# Reshaping an antibody against a bacterial carrier domain

The target is a bacterial carrier domain-containing protein, possibly just one domain of it: MTDAQKTAALEIMDLFKQAIWEVDQKQLDDLELNHQISSLGIDSVAMLEVIGFLEDELEIHLPDEMLANVKTVGDLAMAVSKVRAAA

The starting binder is an antibody Fv with heavy-chain and light-chain variable domains: VH: EVQLVESGGGLVQPGGSLRLSCATSGYDIKFGAIHWVRQAPGKGLEWVASINKLDGKTNYNQRFKGRFTISLDKSKRTAYLQMNSLRAEDTAVYYCASGYMRALAYWGQGTLVTVSS VL: DIQMTQSPSSLSASVGDRVTITCRASQSLYRYGRNRLHWYQQKPGKAPKVLISYATTLQSGVPSRFSGSGSGTDFTLTISSLQPEDFATYYCQHSFSSRRTFGQGTKVEIK

The predicted pose of the binder on its target:
């Protein structure tokens, strides 16, 4: 990761934390890019709403096949970066 | 506090060109797009175009494609709408707007464009 | 593009009446738990103001007499007890795609 890529990824992680708060009222103060999304205590329905929040705030679309490859918070941030670069 | 201020409206003859500006200030949201929405006298709201603030991706209402171009100068925090080949039916108040939670929550006061001989 | 059709185009009602405005989308606006449908109020000479986001979420500072309902393609804005300050034009708008079309508007007039 370049410094610019890391900075962009940290900004997406902050938006992801905001999304989780807005959707599930869960505050994640210690989130790191290497954390597994499956371990955050957010059920799959709520997580889809969180993804929708991200799409809405960023005004992008994340294809389902791209989301299927996302395991960590950092993977999600990179998926967002790929969609923005391809546009 | 978020503010959007449109400028650049005025009287222009058919076939002419005009560039509108949308200056933003106090804006806390880093992401999303700036939108142009117009309203002809006595008519409803019509979405015109958008530009994403981070990557510059543009989207256009197909009715205006080829005549209108949206752009963004990040350093001036200003979006532009270049309008070419103007027609009488382009007479409208032009608003810029910005989203929050996908809704267009922030609006300017609008700038009037009159296309008349 | 997604077409947004509002009904009625105008209505007259008395203070205290229940007012219902409908909005139909040409395709579903549902994605990931939310309907990307928003309601706006516009008074003469003013910019539009968001009343309701995501079909049902009341914006801060909007009176509780306003409510939204519906899902998929069919949505309703309700004013439970019309007040004189509710005299305005109301618009629905989708944000399901980047091309964010508006409904035609519904003008509400006080009798």
């Amino acid at each position: 990761m370049t410094d610019a890529q890391k900075t962009a990824a940290l900004e997406i992680m902050d938006l992801f934390k905001q999304a989780i708060w807005e959707v599930d009222q869960k505050q994640l103060d210690d989130l790191e890019l290497n954390h597994q999304i499956s371990s955050l205590g957010i059920d799959s329905v709520a997580m889809l709403e969180v993804i929708g929040f991200l799409e809405d705030e960023l005004e992008i679309h994340l294809p389902d096949e791209m989301l299927a490859n996302v395991k960590t918070v950092g993977d999600l941030a990179m998926a967002v970066s790929k969609v923005r670069a391809a546009a | 506090e978020v503010q959007l201020v449109e400028s650049g409206g005025g009287l222009v003859q058919p076939g002419g060109s005009l560039r509108l500006s949308c200056a933003t200030s106090g804006y806390d949201i880093k992401f999303g797009a700036i939108h142009w929405v117009r309203q002809a006298p006595g008519k409803g709201l019509e979405w015109v175009a958008s530009i994403n603030k981070l990557d510059g991706k543009t989207n256009y209402n197909q009715r205006f494609k080829g005549r209108f171009t949206i752009s963004l100068d990040k350093s001036k925090r200003t979006a532009y709408l270049q309008m070419n080949s103007l027609r009488a039916e382009d007479t409208a108040v032009y608003y810029c707007a910005s989203g929050y939670m996908r809704a267009l929550a922030y609006w300017g006061q609008g700038t009037l464009v009159t296309v008349s001989s | 593009d997604i077409q947004m059709t509002q009904s009625p185009s105008s209505l007259s009602a008395s203070v205290g009446d229940r007012v219902t405005i409908t909005c139909r989308a040409s395709q579903s606006l549902y994605r990931y738990g939310r309907n990307r449908l928003h309601w706006y109020q516009q008074k003469p000479g003013k910019a539009p103001k968001v009343l309701i986001s995501y079909a049902t979420t009341l914006q801060s500072g909007v009176p509780s007499r306003f409510s939204g309902s519906g899902s998929g393609t069919d949505f309703t804005l309700t004013i439970s007890s019309l007040q004189p300050e509710d005299f305005a034009t109301y618009y629905c708008q989708h944000s399901f795609s980047s091309r964010r079309t508006f409904g035609q508007g519904t003008k509400v007039e006080i009798k």

The site is mostly helical and rich in acids, including Glu55, Asp56, Glu57, Glu59 and Asp64, with hydrophobic residues such as Leu15, Leu48 and Phe53 nearby. Antibody residues are labelled heavy-chain or light-chain and numbered sequentially along each chain; unlabelled residues belong to the target.

Every structure and binding outcome here is computed, with nothing measured. Each candidate is made from, and compared with, the incumbent, the best design so far.

## 1. Is light-chain Tyr32Arg a stronger binder, a weaker one, or no different?

Much stronger, by prediction. The tyrosine in CDR-L1 lies against Leu48, Ile51, Gly52 and Glu55 and hydrogen-bonds to Asp64. Arginine keeps that packing, forms salt bridges with Glu55 and Asp64, and hydrogen-bonds to the Leu62 backbone. Its long stem and positive tip seem to suit a hydrophobic patch edged with acids. Elsewhere, light-chain Arg31 gives up its bridge to Glu55, while heavy-chain Lys30 gains one to Asp14. This candidate becomes the incumbent.

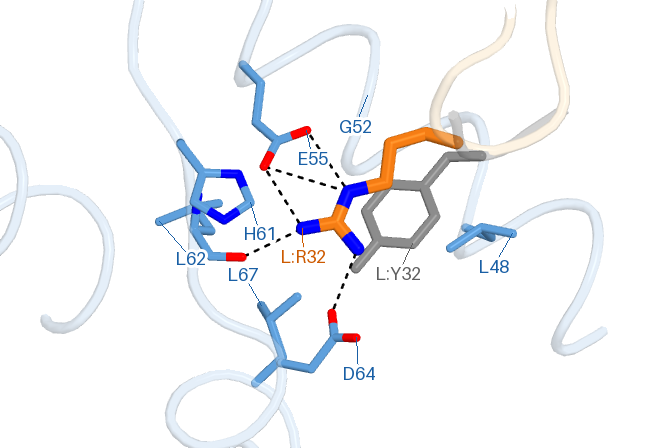
Light-chain Tyr32Arg, with the old side chain gray, the new one orange, and target residues including Glu55, Leu62 and Asp64 blue. Each close-up shows one of several predicted models, with close polar atoms joined by dashes; some don't hold up in repeat predictions, and the text doesn't count them.

## 2. If only improved binding earns a place, does heavy-chain Met101Thr + Ala103Ile qualify?

It qualifies; predicted binding goes up. In CDR-H3, the methionine rests on Glu22 and Phe53. The shorter threonine rests on Phe53 and Asp56, and its backbone hydrogen-bonds to Glu57. Neither alanine nor isoleucine at heavy-chain 103 touches the target steadily. The loop may sit more snugly, but neither swap can be credited alone. Both carry forward in the new incumbent.

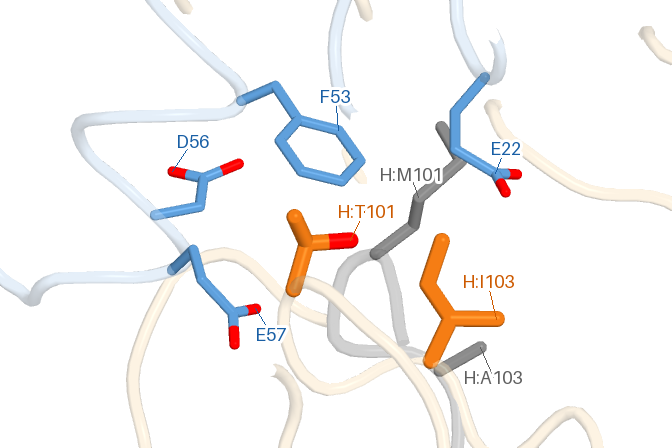
Heavy-chain Met101Thr + Ala103Ile, shown with Glu22, Phe53, Asp56 and Glu57.

## 3. Heavy-chain Leu54Gln + light-chain Arg32Tyr: keep or toss?

Toss; modelled binding worsens sharply. The CDR-H2 leucine leans on Glu11, whereas glutamine only grazes Arg84. The restored tyrosine keeps the packing and hydrogen-bonds to Asp64 and the Leu62 backbone, but cannot form either salt bridge. Candidate 1 suggests that lost charge is costly, though the glutamine may contribute too.

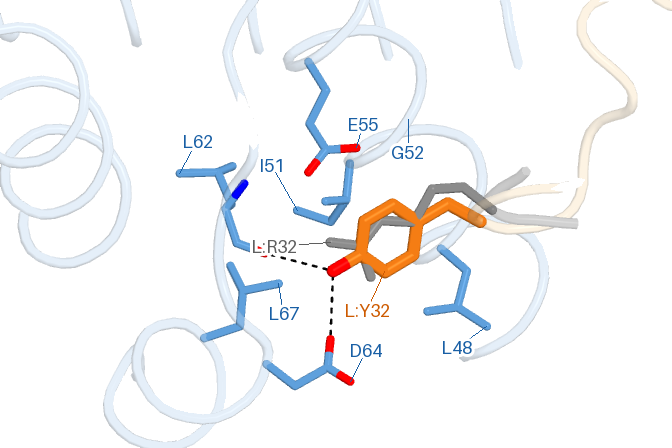
Light-chain Arg32Tyr, shown with Leu48, Glu55, Leu62 and Asp64.

## 4. How does heavy-chain Phe31Leu look for binding?

Poor; predicted binding deteriorates greatly. The phenylalanine in CDR-H1 covers both Asp14 and Leu15, while leucine reaches only Leu15. Both side chains are hydrophobic, so the breadth of the flat ring probably matters against this helix. The incumbent stays.

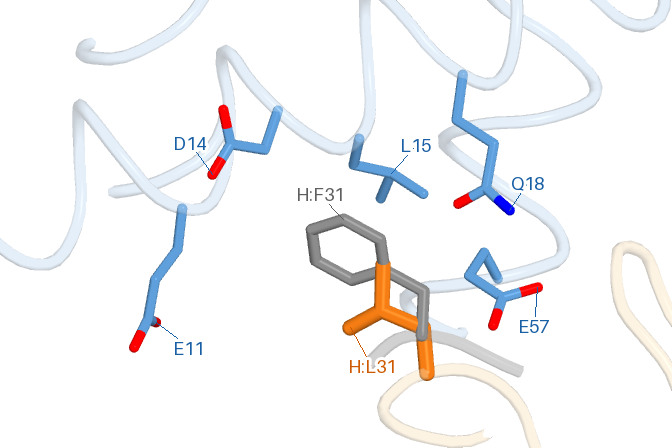
Heavy-chain Phe31Leu, shown with Glu11, Asp14 and Leu15.

## 5. Does light-chain Arg32Trp show enhanced affinity over the incumbent?

No, its computed affinity is much diminished. Tryptophan retains the packing, extends it to Leu67 and hydrogen-bonds to Glu55. However, the arginine's two salt bridges and its bond to the Leu62 backbone disappear. Extra hydrophobic contact apparently cannot replace them, even with light-chain Arg31 picking up Glu55. The swap is dropped.

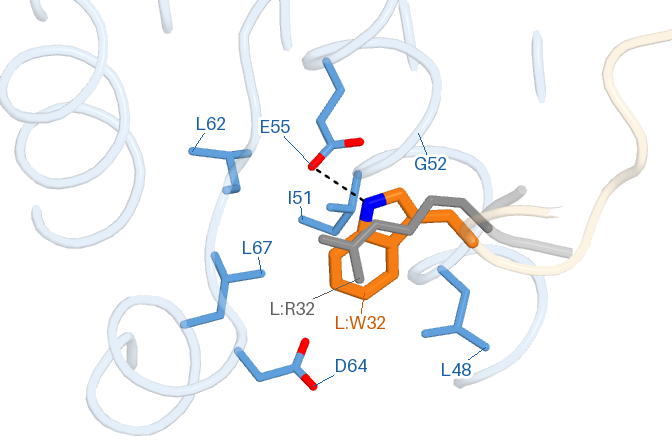
Light-chain Arg32Trp, shown with Glu55, Leu62, Asp64 and Leu67.

## 6. Where does heavy-chain Leu54Met + light-chain Ser98Gly belong: stronger, weaker or unchanged?

About unchanged, in the prediction. Methionine keeps the leucine's contact with Glu11 and adds Leu58. In CDR-L3, serine and glycine alike only brush Glu59. Light-chain Arg36 loses its packing against Asp56. A conservative swap and a peripheral one seem to alter little overall, and neither is adopted.

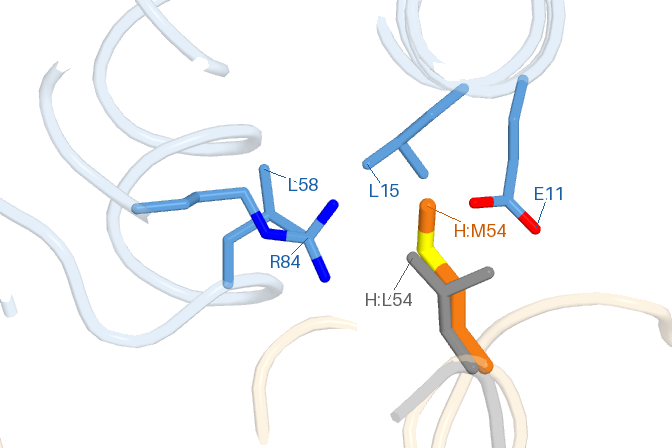
Heavy-chain Leu54Met, shown with Glu11, Leu15, Leu58 and Arg84.

## 7. With a budget only for better binders, does light-chain Arg36Tyr make the cut?

It doesn't; expected binding falls steeply. This CDR-L1 arginine lies against Asp56 and forms a salt bridge with it. With tyrosine, the complex has no reliably predicted arrangement, so new contacts cannot be described. The charge pair plausibly helps anchor the antibody.

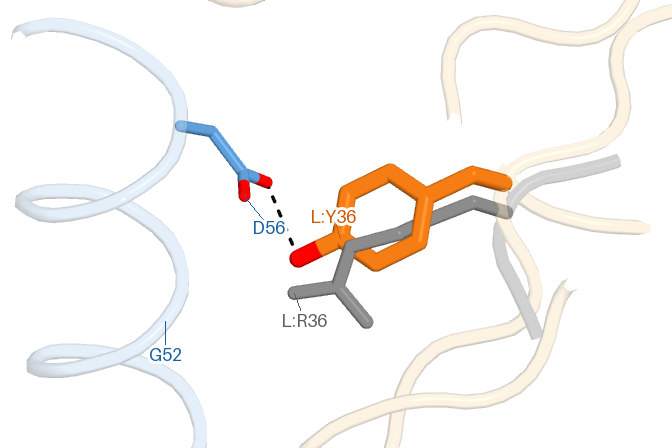
Light-chain Arg36Tyr, shown with Gly52 and Asp56.

## 8. For binding, is heavy-chain Leu54Asp + light-chain Arg36Phe one to keep or toss?

Toss; predicted binding is far worse. The incumbent's leucine touches Glu11 and its arginine pairs with Asp56, but this candidate settles into no trustworthy pose. Phenylalanine removes the same charge as candidate 7, and aspartate might be repelled by Glu11. Their separate costs are unknown.

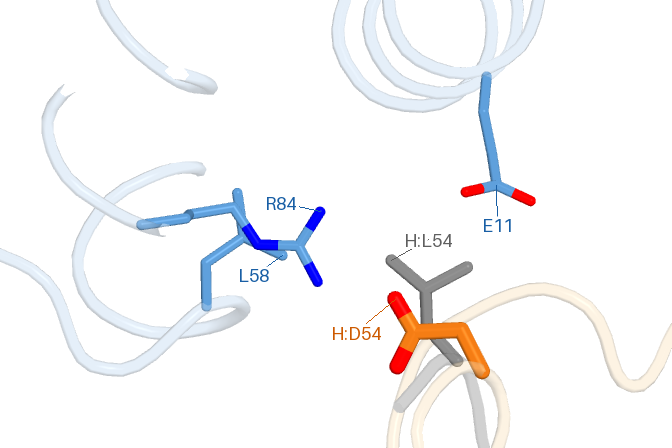
Heavy-chain Leu54Asp, with the variant laid onto the earlier design's pose, beside Glu11, Leu58 and Arg84.

## 9. What is the binding outlook for heavy-chain Phe31Trp + Leu54His?

Unremarkable, with modelled binding about the same. Where phenylalanine covers Asp14 and Leu15, tryptophan spreads over Glu11, Leu15, Glu57 and Leu58 and hydrogen-bonds to Asp14. Histidine touches Leu58 in place of the leucine's Glu11, and heavy-chain Asp55 loses its salt bridge to Arg84. The larger ring seems tolerated, though gains and losses could be cancelling. The incumbent stays.

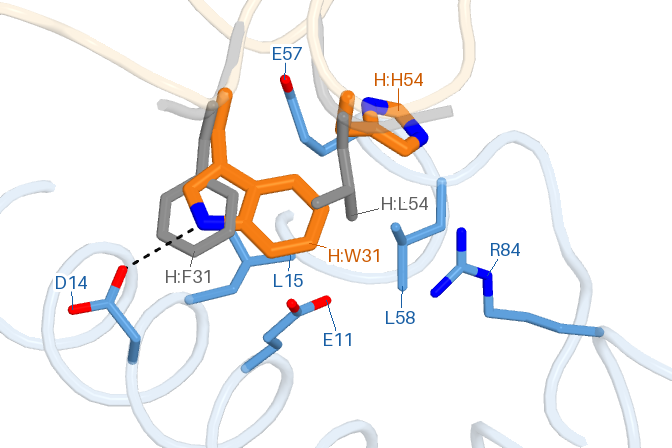
Heavy-chain Phe31Trp + Leu54His, shown with Glu11, Asp14, Leu15, Leu58 and Arg84.

## 10. Is affinity enhanced by heavy-chain Phe31Tyr?

No, predicted affinity is comparable. Tyrosine preserves the ring's contacts with Asp14 and Leu15 and adds a hydrogen bond to Asp14. That bond may do little more than replace one to water. Alongside candidates 4 and 9, this points to the aromatic ring as the useful feature. Phenylalanine is retained.

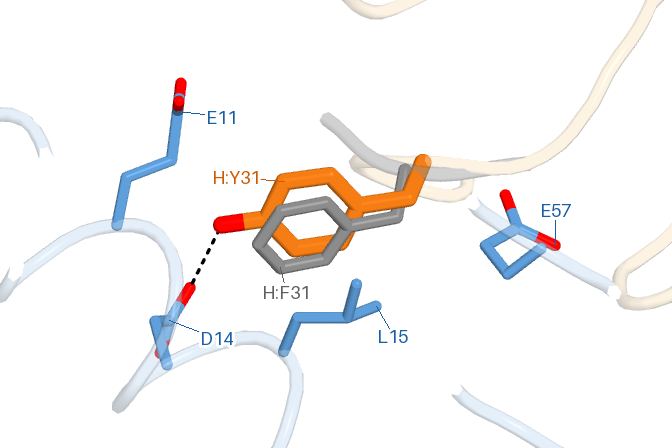
Heavy-chain Phe31Tyr, shown with Glu11, Asp14, Leu15 and Glu57.

## 11. Does heavy-chain Thr101Tyr sort as stronger, weaker or no change?

Weaker, as computed. Tyrosine keeps the threonine's Phe53 contact and backbone bond to Glu57. It leaves Asp56, packs against Ala19, Glu22 and Glu57, and hydrogen-bonds to the Ala19 backbone. Meanwhile, heavy-chain Tyr100 loses hold of Glu22 and Phe53. The new ring appears to displace its neighbour, which may outweigh the added contacts. Threonine stays.

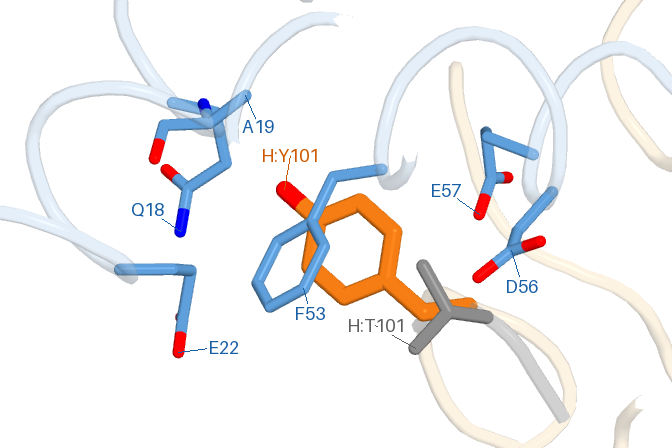
Heavy-chain Thr101Tyr, shown with Ala19, Glu22, Phe53, Asp56 and Glu57.

## 12. If binding has to improve, does heavy-chain Lys57Arg qualify?

It doesn't; predicted binding is essentially flat. The CDR-H2 lysine already lies against Glu59. Arginine keeps that contact, adding a salt bridge to Glu59 and a hydrogen bond to the Glu57 backbone. These contacts do not explain the lack of gain, and lysine remains.

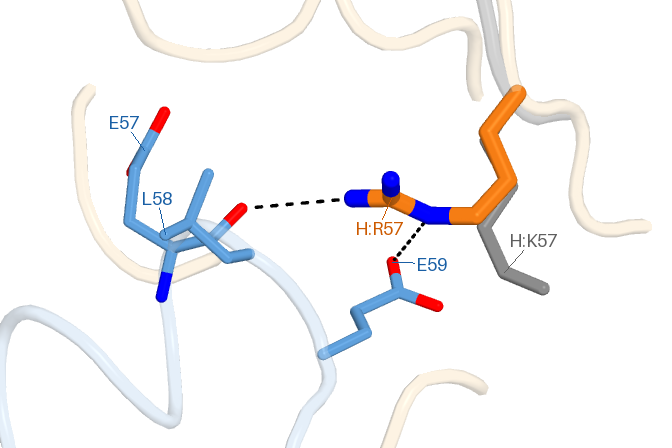
Heavy-chain Lys57Arg, shown with Glu57, Leu58 and Glu59.

## 13. Keep or toss heavy-chain Tyr100Leu?

Either; expected binding is largely unaffected. The CDR-H3 tyrosine packs against Gln18, Glu22 and Phe53 and hydrogen-bonds to Gln18. Leucine loses the bond but covers the same residues, suggesting that hydrophobic bulk matters more here than the hydroxyl or ring. With no gain, the incumbent keeps tyrosine.

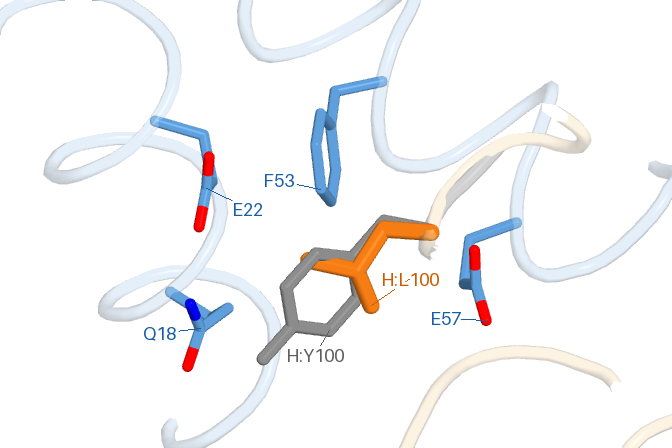
Heavy-chain Tyr100Leu, shown with Gln18, Glu22 and Phe53.

## 14. How does binding look with heavy-chain Tyr100Asn + light-chain Arg32Phe?

Poor; the prediction deteriorates sharply. Asparagine abandons Gln18, Glu22 and Phe53 and merely skims Glu57. Phenylalanine keeps the arginine's packing and adds Leu67, but has no salt bridges or hydrogen bonds. Light-chain Arg31 also shifts its bridge from Asp56 to Glu55. Either swap could be responsible, and both are dropped.

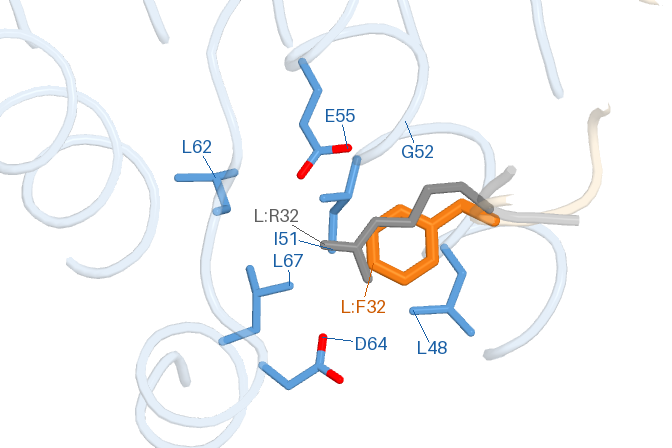
Light-chain Arg32Phe, shown with Leu48, Glu55, Asp64 and Leu67.

## 15. Does heavy-chain Asn52Phe + Tyr100Glu enhance affinity over the incumbent?

No, modelled affinity is greatly diminished. In CDR-H2, phenylalanine trades the asparagine's hydrogen bond to the Glu57 backbone for packing against Glu57 and Glu59. Glutamate gives up the tyrosine's contacts and puts a negative charge close to Glu22. Repulsion and lost packing are plausible causes, although the two swaps cannot be separated. Neither is kept.

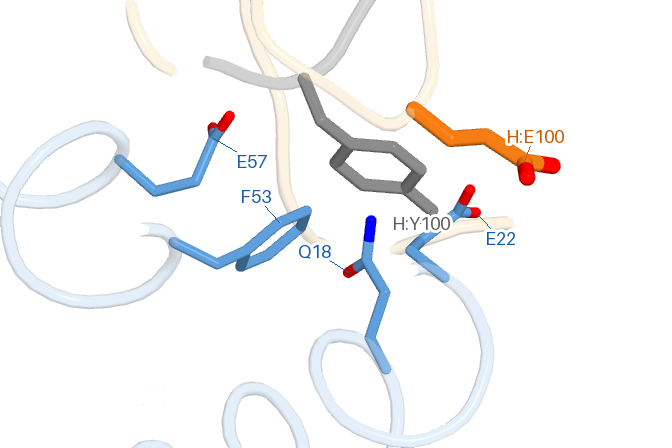
Heavy-chain Tyr100Glu, shown with Gln18, Glu22, Phe53 and Glu57.

## 16. Stronger, weaker or the same: which describes heavy-chain Tyr100Ser + Arg102His?

Much weaker, by prediction. Serine leaves the tyrosine's patch uncovered and hardly reaches Glu57. Histidine still touches Asp56, but lacks the CDR-H3 arginine's salt bridge to it and hydrogen bond to its backbone. Heavy-chain Thr101 also loses its packing on Phe53 and Asp56. Together the swaps seem to loosen the loop's grip, and the incumbent stays.

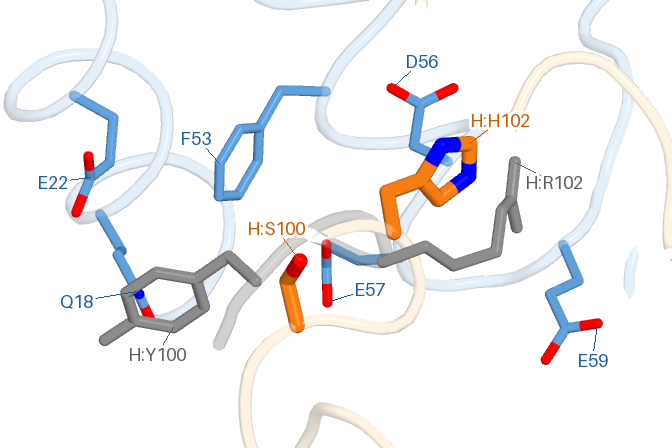
Heavy-chain Tyr100Ser + Arg102His, shown with Gln18, Glu22, Phe53 and Asp56.

## 17. Does heavy-chain Thr101Arg + light-chain Arg32Tyr earn a place by improving binding?

It doesn't; computed binding goes far down. The new heavy-chain arginine keeps Phe53 and the backbone bond to Glu57, but loses the threonine's Asp56 contact and finds no salt bridge. The tyrosine still packs and hydrogen-bonds to Asp64, yet forfeits both bridges and the Leu62 bond. Net charge is unchanged, so placement seems to matter, though neither swap is isolated here.

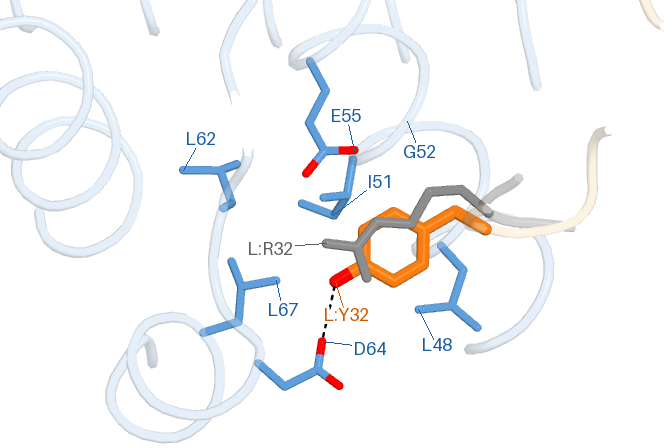
Light-chain Arg32Tyr, shown with Ile51, Glu55, Leu62 and Asp64.

## 18. Light-chain Arg34His: keep or toss?

Toss; predicted binding worsens greatly. This CDR-L1 arginine packs against Glu49 and forms a salt bridge with it. Histidine, shorter and mostly neutral, keeps the packing but offers a hydrogen bond in place of the bridge. Heavy-chain Tyr100 and Thr101 also lose contact with Glu22 and Asp56, respectively. The charge pair probably helps steady the wider interface.

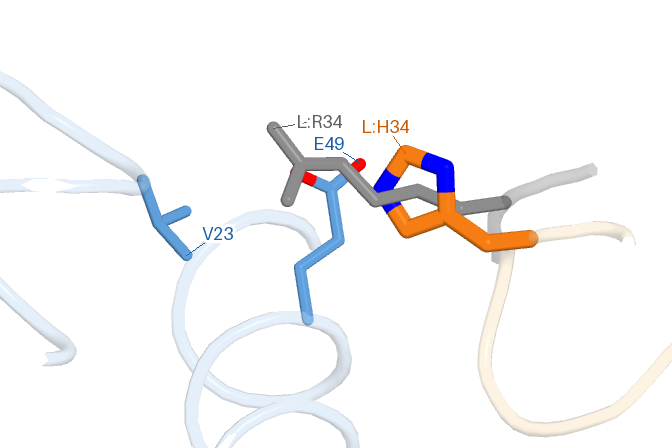
Light-chain Arg34His, shown with Val23 and Glu49.

## Which design comes out best?

Candidate 2 does, carrying light-chain Tyr32Arg + heavy-chain Met101Thr + heavy-chain Ala103Ile. It is predicted to bind far better than the start, and its interface is modelled with confidence.

Its sequence is: VH: EVQLVESGGGLVQPGGSLRLSCATSGYDIKFGAIHWVRQAPGKGLEWVASINKLDGKTNYNQRFKGRFTISLDKSKRTAYLQMNSLRAEDTAVYYCASGYTRILAYWGQGTLVTVSS VL: DIQMTQSPSSLSASVGDRVTITCRASQSLYRRGRNRLHWYQQKPGKAPKVLISYATTLQSGVPSRFSGSGSGTDFTLTISSLQPEDFATYYCQHSFSSRRTFGQGTKVEIK

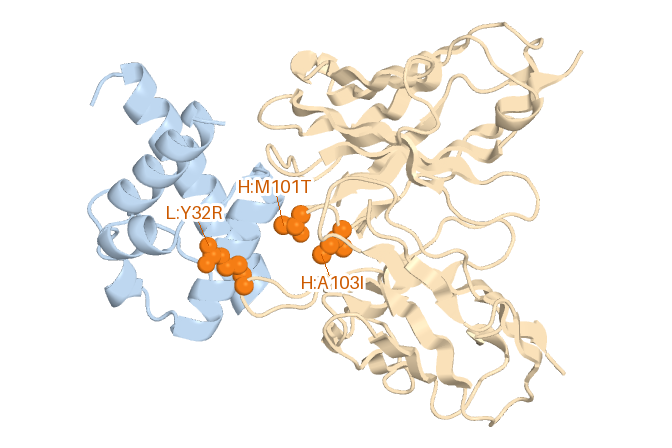
The whole final complex, with the target pale blue, the binder pale orange, and side chains that differ from the start as orange spheres.

## What does this target want from a binder?

The predictions favor arginines placed to meet particular acids. Light-chain Arg32 bridges Glu55 and Asp64 while lying along Leu48, Ile51 and Gly52. Light-chain Arg34 pairs with Glu49, and light-chain Arg36 with Asp56. Light-chain Arg31 and heavy-chain Arg102 also converge on Asp56, though neither is tested alone.

On the heavy chain, they favor an aromatic ring at 31 against Asp14 and Leu15, and tyrosine or leucine at 100 over Gln18, Glu22 and Phe53. Threonine at heavy-chain 101, which arrives together with isoleucine at 103, does better than tyrosine. Heavy-chain 57 accepts lysine or arginine, and heavy-chain 54 appears to allow some variety.

They disfavor replacing light-chain arginines 32, 34 or 36 with rings, shrinking heavy-chain Phe31 to leucine, and crowding heavy-chain Tyr100. Small polar or acidic residues at heavy-chain 100 also look unfavorable, although they appear only in paired swaps. Added contacts alone are not enough: the models favor keeping the charge pairs and the packing around them intact.